# Mutations in a minibinder against a Rhodobacterales ribonuclease P protein

An arginine on a helix of the ribonuclease P protein component from Rhodobacterales marked one edge of the site examined here. The same helix presented a phenylalanine, a leucine, an alanine and further arginine side chains, with a stretch of β-sheet and several lysines nearby.

Target sequence: MIKAPLLKPAALCPDAAGLLRIKDRPDFLRAARARKQPSPAFLLQARRRAETEPWPAEAIRVGFTCSKKVGNAVARNRAKRRLREIARLCLPHLGKPGWDYVLIGKAGATATRDFTRLQDDLRDALTRIHTSRRRGPPPDPAGAPQP

Starting binder, 68 residues: QPPTDDDVIVYHLLDYFAIFVKAGETSKDNPLLKELRELFNEMAPKIDKPELRAEIRKAQELLDRILQ

Predicted starting complex, target first:
């Protein structure tokens, strides 16, 4: 009996845009300690993975979450669908190899904002989160090694 | 009153902590619970909403008991 396929869970299978999905709670928590970029309808978190992490070194990974405390189930589910779609459109081009991104929905705002604006928001957030400290007050550095 | 970005982060952390508790993943050696405690400690002074501060305090108290 060979279990080689069991070592390839869905979190290791890229989607059509080449993105891996963050599924593990530890990785969501690591993102919560990293760089944050506010956006009108979501919050972007980004961190560079340590070389010791078990994911492919060049992979771009993305996770999505939306708390029950910011909206009902309909709004949260719609928000996550829309965040998945803009991630698919933006991260292959604007994401950095070896980085984890988390999009945190704001439920109603995420679910109802004009889609073209929502997409532009993510482009702007990715640009800003990776263009650190050129002219503004410094945020904490992203990408600190994690255990 | 609409949530701030820090409120949204804390809601996320509380949701994850609740999942660990419901699943019984509360070993005192669990490094994720240590990370959660550190995050709640970091976020607590950034939260103005009294009800959310109370939720953080409850989480901190439970984490202190688990991690002893």

All structures and outcomes described here were computed, and remain predictions that no measurement has verified. In the starting model, binder helix 1 ran from the target's sheet to that edge arginine, R25, while binder helix 2 lay against target P26, L29, A32 and R33. Every mutation was in the binder, and each variant was built on and compared with the current lead, the best design up to that point.

1. Following I19E, the binder was predicted to bind more strongly. In helix 1, I19 had rested against target R25, whereas the glutamate only grazed it. A long polar side chain may have suited this charged edge better than a hydrophobic one, although no new contact accounted for the gain. I19E was carried forward.

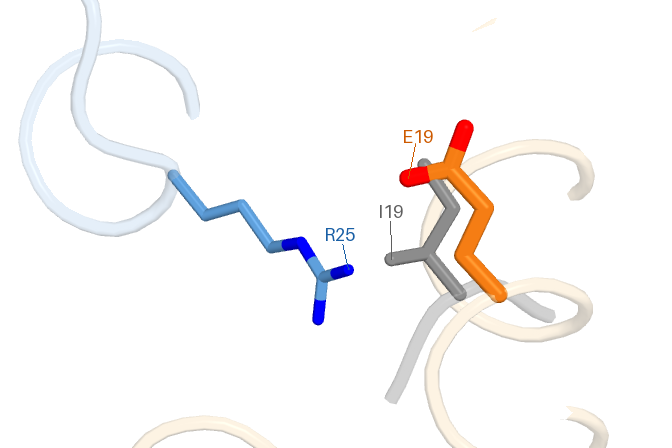
Binder mutation I19E beside target R25, with the old side chain in gray, the new one in orange and the target residue in blue. These views use one predicted model apiece and draw its polar contacts as dashes; some don't hold up in repeat predictions, and the text doesn't count them.

2. For Y11R, predicted binding was far lower. The helix 1 tyrosine had packed against target K69 and V70, and without it the binder could not be placed reliably. Exchanging an aromatic ring for a positive charge next to a lysine probably both removed packing and added repulsion. Y11 was retained.

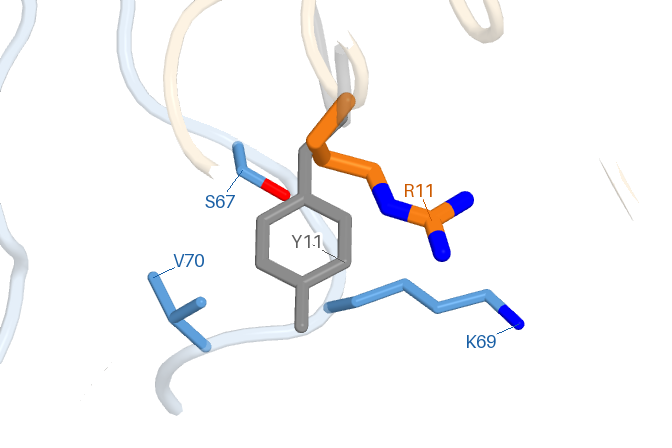
Y11R with target S67, K69 and V70.

3. A18V was likely neutral for binding relative to the current lead. Neither side chain at this helix 1 position kept a contact with the target. Elsewhere, binder L14 left target K69, and one like-charge pairing (binder K46, target K36) gave way to another (binder K22, target K68). The alanine stayed.

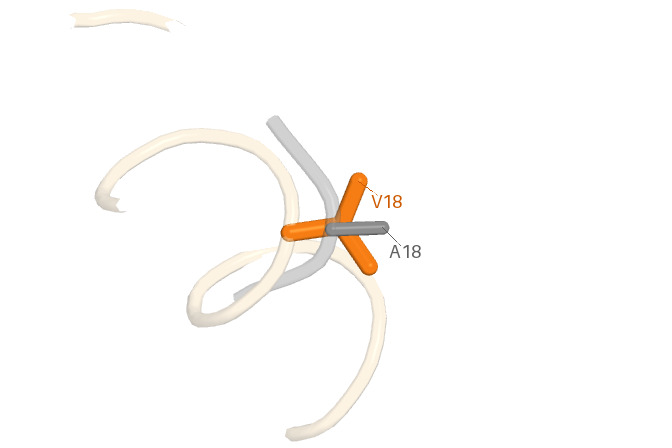
A18V, with no target residue near enough to be drawn.

4. With E35K, the binder was expected to bind more weakly. E35, in helix 2, had lain at the fringe of target L29, R30 and R33, and the lysine only brushed R33. Since little direct contact was at stake, the likely cause was the reversal of charge near two arginines. The mutation was dropped.

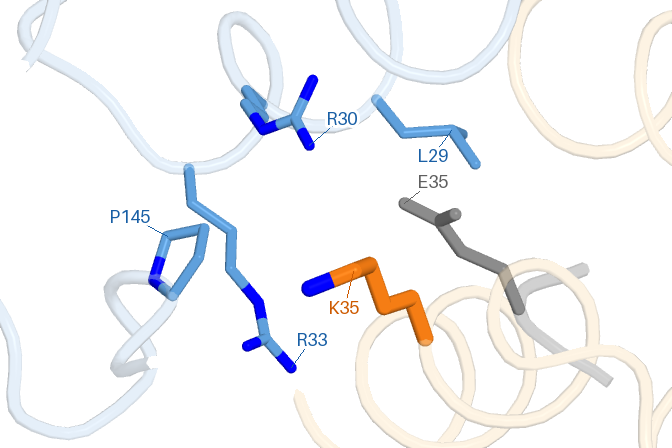
E35K with target L29, R30, R33 and P145.

5. For D6Q, computed binding held steady. The helix 1 aspartate had formed a salt bridge with target K36, while the glutamine found no lasting partner. Binder K46 also ceased to lie close to that lysine, which may have offset the loss. The current lead kept D6.

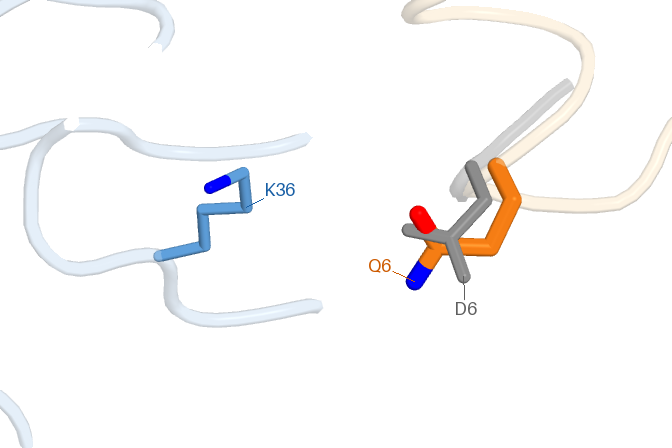
D6Q beside target K36.

6. F20W was predicted to be neutral for binding. The larger ring preserved this helix 1 position's packing against target R25 and also reached target L29, while binder L14 lost its contact with target K69. Extra aromatic surface apparently brought no net benefit, and it was not adopted.

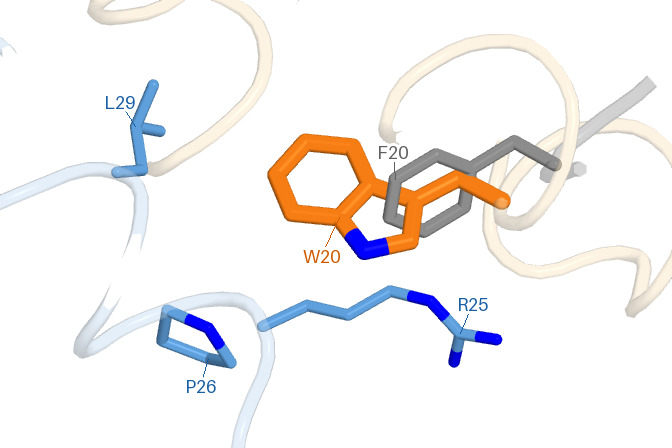
F20W with target R25, P26 and L29.

7. After Y16I, the modelled binder bound more strongly. The helix 1 tyrosine had spanned target R25, F28 and L29, whereas isoleucine touched F28 alone. Binder H12 gained packing against target I104, as did binder E19 against R25. Hydrogen bonds from binder H12 to target T65 and from binder D15 to the target K68 backbone disappeared, along with binder L14's contact with target K69. The smaller side chain may have let the helix settle more comfortably. This variant became the current lead.

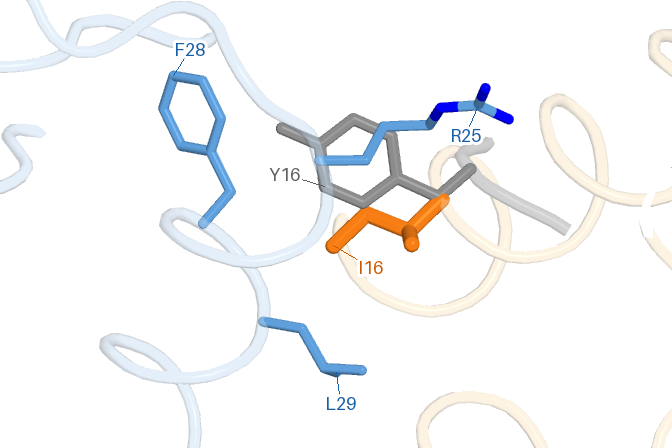
Y16I with target R25, F28 and L29.

8. For L13S, predicted binding was lower. L13, in helix 1, had only skimmed target L29 and A32, and serine made no stable contact. Binder H12, I16 and E19 lost their packing against target I104, F28 and R25, respectively, although binder D6, H12 and D15 gained polar contacts. The leucine therefore seemed to support the packing of its neighbors, and it was kept.

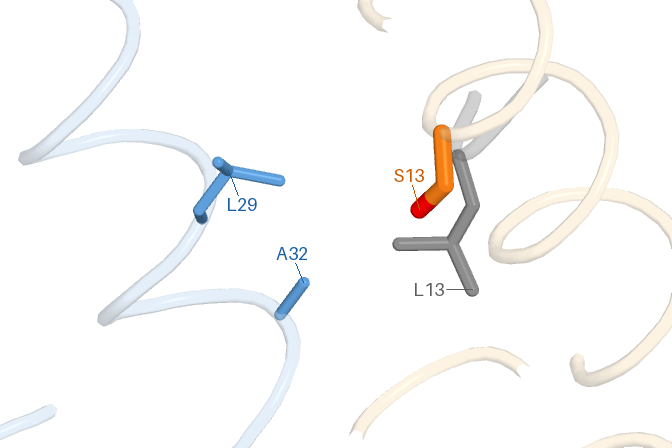
L13S with target L29 and A32.

9. D15E+L32N was likely beneficial for binding. In helix 1, E15 still lay against target S67 but, in this model, lacked the aspartate's hydrogen bond to it. In helix 2, N32 touched target P26 and L29 as the leucine had, and binder E35 gained packing against target R33. These shifts did not clearly explain the gain, and neither mutation could be credited separately. Both were carried forward.

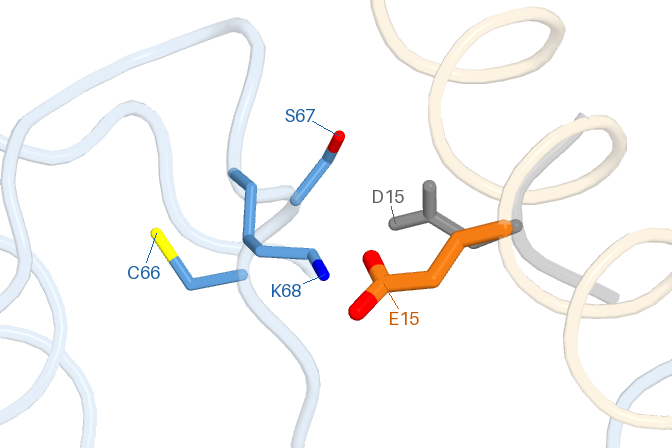
D15E with target C66, S67 and K68.

10. Following F20E, the binder was predicted to bind more strongly. The glutamate maintained the packing against target R25 and added a salt bridge to it, while E25, in a binder loop, lost its own bridge to that arginine. Glutamate plausibly served twice, with its methylene groups against the arginine's side chain and its carboxylate pairing with the charge. F20E joined the current lead.

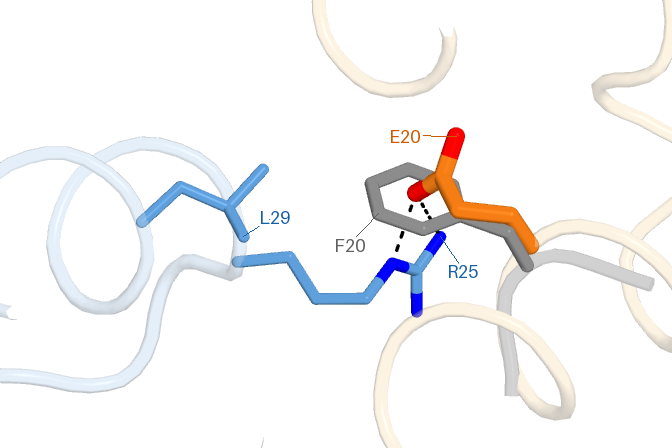
F20E with target R25 and L29.

11. For E38D+E55S, modelled binding was essentially unchanged. The shorter D38 in helix 2 gave up a salt bridge and scarcely reached target R33, and S55 in helix 3 lost the bridge to target K69. Such outlying ion pairs may have contributed little because water competes for exposed charges. Neither mutation was kept.

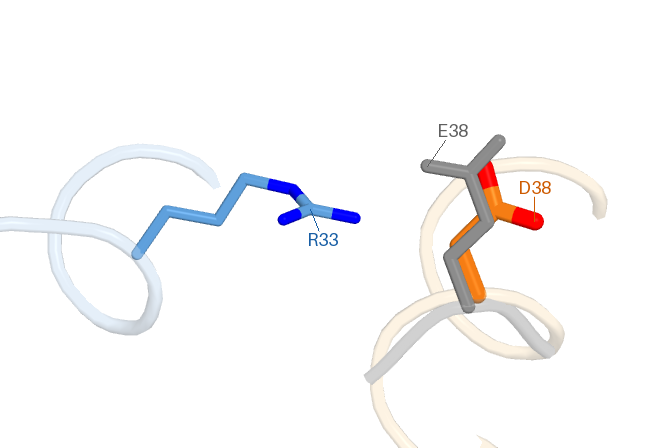
E38D beside target R33.

12. L39M was likely detrimental to binding. L39, in helix 2, had nestled against target L29, A32 and R33, and methionine retained only the last two. The branched leucine presumably fitted this patch better than a flexible, unbranched chain. L39 remained.

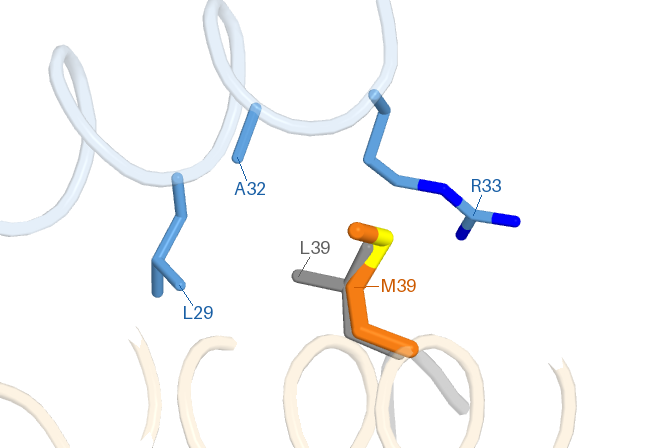
L39M with target L29, A32 and R33.

13. With E20M, the binder was expected to bind more weakly. Methionine still packed against target R25 but could not form the salt bridge, and binder E19 lost its contact with that arginine. Binder E25 recovered its bridge to R25 and binder H12 its hydrogen bond to target T65, without making up the difference. Together with the phenylalanine and tryptophan results, this suggested that negative charge was the advantage at position 20. E20 was retained.

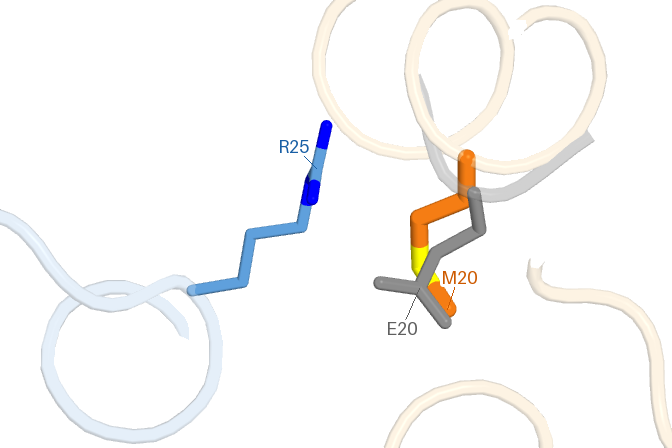
E20M beside target R25.

14. For E15Y+L36Y, predicted binding was far lower. In the current lead, E15 made hydrogen bonds to target S67 and the K68 backbone, while L36 in helix 2 rested on target L29. The variant gave no dependable model of the complex, so its contacts could not be read. Lost hydrogen bonds or crowding by either ring could have been responsible. The pair was discarded.

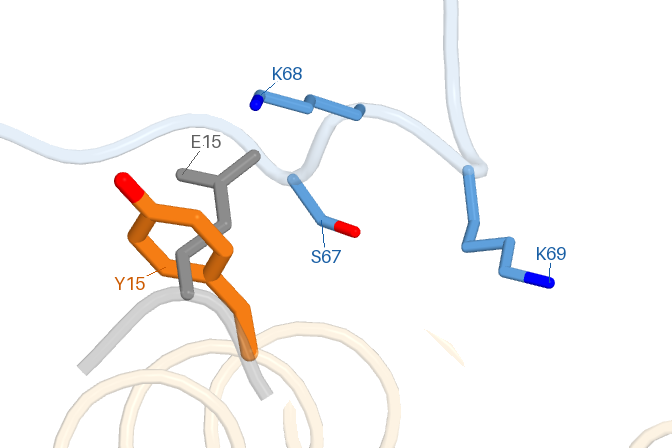
E15Y with target S67, K68 and K69.

15. V8L was predicted to benefit binding. The valine, early in helix 1, had touched target I104, and the leucine kept that contact while extending to target K106. Its additional carbon probably allowed it to cover more of the sheet and the nonpolar stem of the lysine. This variant became the current lead.

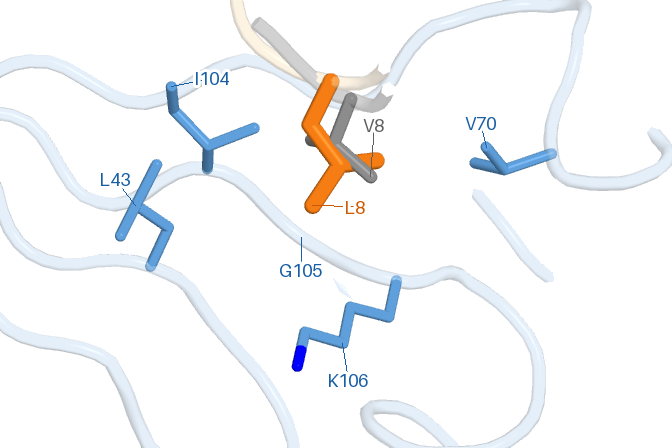
V8L with target L43, V70, I104, G105 and K106.

16. After E19S+L39F, the modelled binder bound far more weakly. E19 had by now formed a salt bridge with target R25, which serine replaced with simple packing. F39 touched target A32 and R33 but not L29. Binder N32 also lost L29, while binder I16 gained target F28. This variant alone could not apportion the loss between its mutations, and neither was kept.

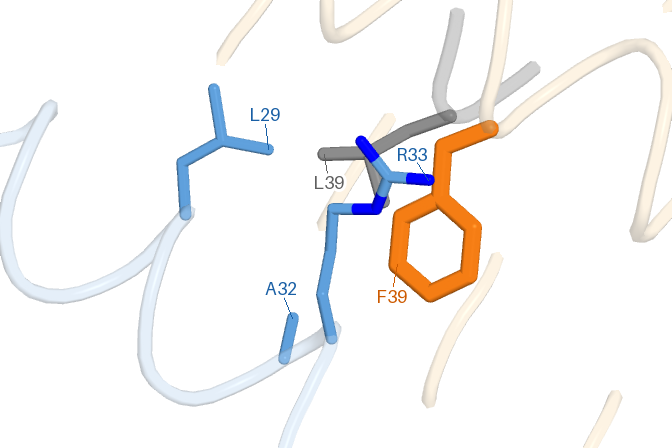
L39F, from E19S+L39F, with target L29, A32 and R33.

17. For E19R+L39F, computed binding was lower. R19 had no stable target contact in place of the bridge to target R25, while F39 kept all three of the leucine's partners. Binder I16, N32 and E35 lost target L29, but binder L13 gained target R25 and L29, and binder I9 gained target A32. This repacking may explain why the penalty was smaller than with serine, despite the added positive charge. The current lead was unchanged.

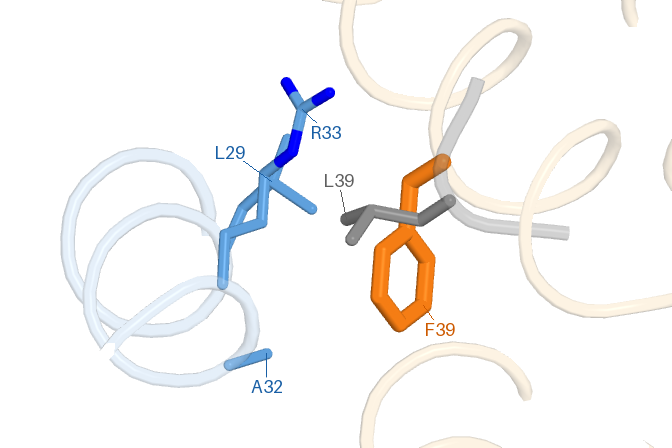
L39F, from E19R+L39F, with target L29, A32 and R33.

18. L39F alone was likely very detrimental to binding. The ring kept target A32 and R33 but lost L29, while binder I16 gained target F28. Phenylalanine was probably too bulky for the leucine's place. Because it sufficed for a large loss, the two preceding variants did not show that serine or arginine at position 19 was harmful, and arginine may even have softened the effect. L39 was kept.

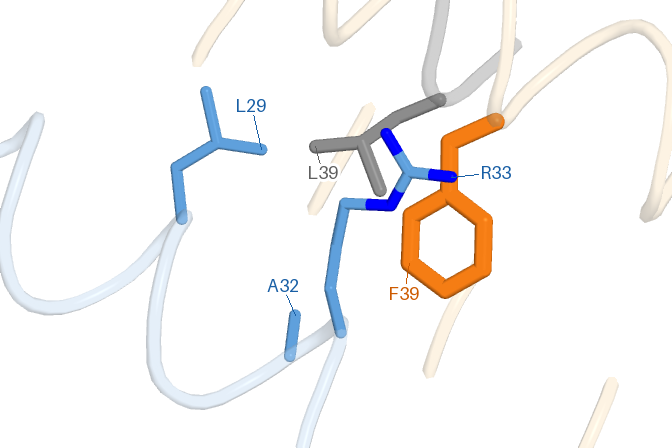
The single mutation L39F with target L29, A32 and R33.

19. Following I9V, the binder was predicted to bind about as strongly as before. The helix 1 isoleucine had packed against target L43, whereas valine made only glancing contact with target A32, K36, L43 and Q45. The position apparently tolerated the loss of one carbon, but with no gain, I9 stayed.

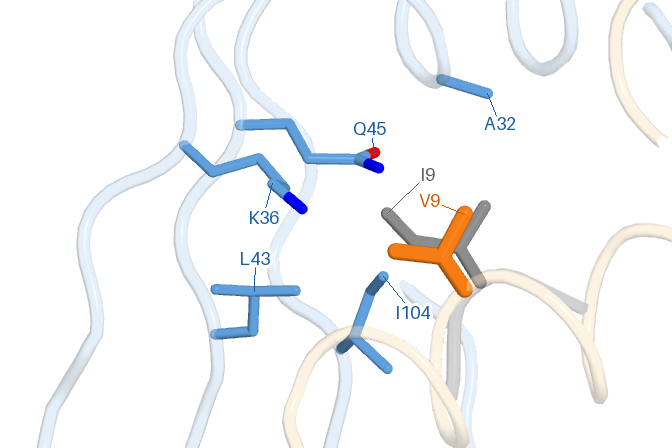
I9V with target A32, K36, L43, Q45 and I104.

The best design overall was variant 15, which carried V8L+D15E+Y16I+I19E+F20E+L32N. Its interface was modelled with confidence, and its predicted binding was far better than that of the starting binder.

Final sequence: QPPTDDDLIVYHLLEIFAEEVKAGETSKDNPNLKELRELFNEMAPKIDKPELRAEIRKAQELLDRILQ

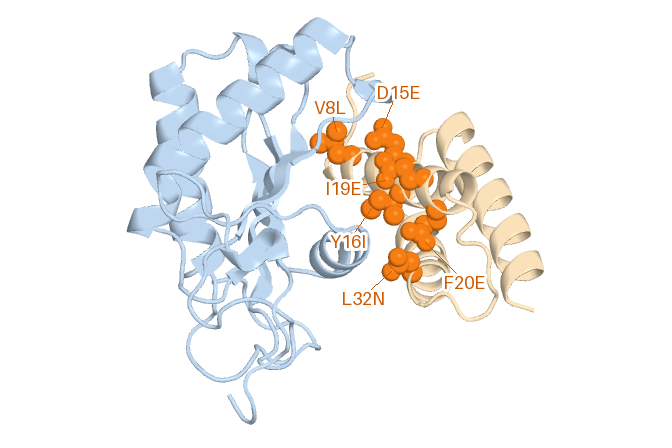
The whole final complex, with the target in pale blue, the binder in pale orange and the side chains that differ from the start as orange spheres.

Taken together, the predictions favored medium-sized aliphatic side chains on the target's nonpolar patches, bordered by acidic ones facing its arginines and lysines. On binder helix 1, they preferred leucine to valine at position 8, against target I104 and K106, and isoleucine to tyrosine at position 16. Tyrosine at position 11 covered target S67, K69 and V70, and leucine at position 13 appeared to support nearby packing. On helix 2, position 39 favored leucine against target L29, A32 and R33. Binder D5, H12 and L36 also lay in the interface but were never varied on their own.

Among polar residues, the predictions favored glutamate at position 20, paired with target R25, glutamate over isoleucine at position 19, and glutamate over lysine at position 35, near target R33. Binder E15 and N32 were favored as a pair, whereas the salt bridges from positions 6, 38 and 55 appeared dispensable. The changes to avoid, according to the models, were positive charge at position 11 or 35, serine at 13, a return to a nonpolar residue at 20, tyrosines at 15 and 36 together, and methionine or especially phenylalanine at 39.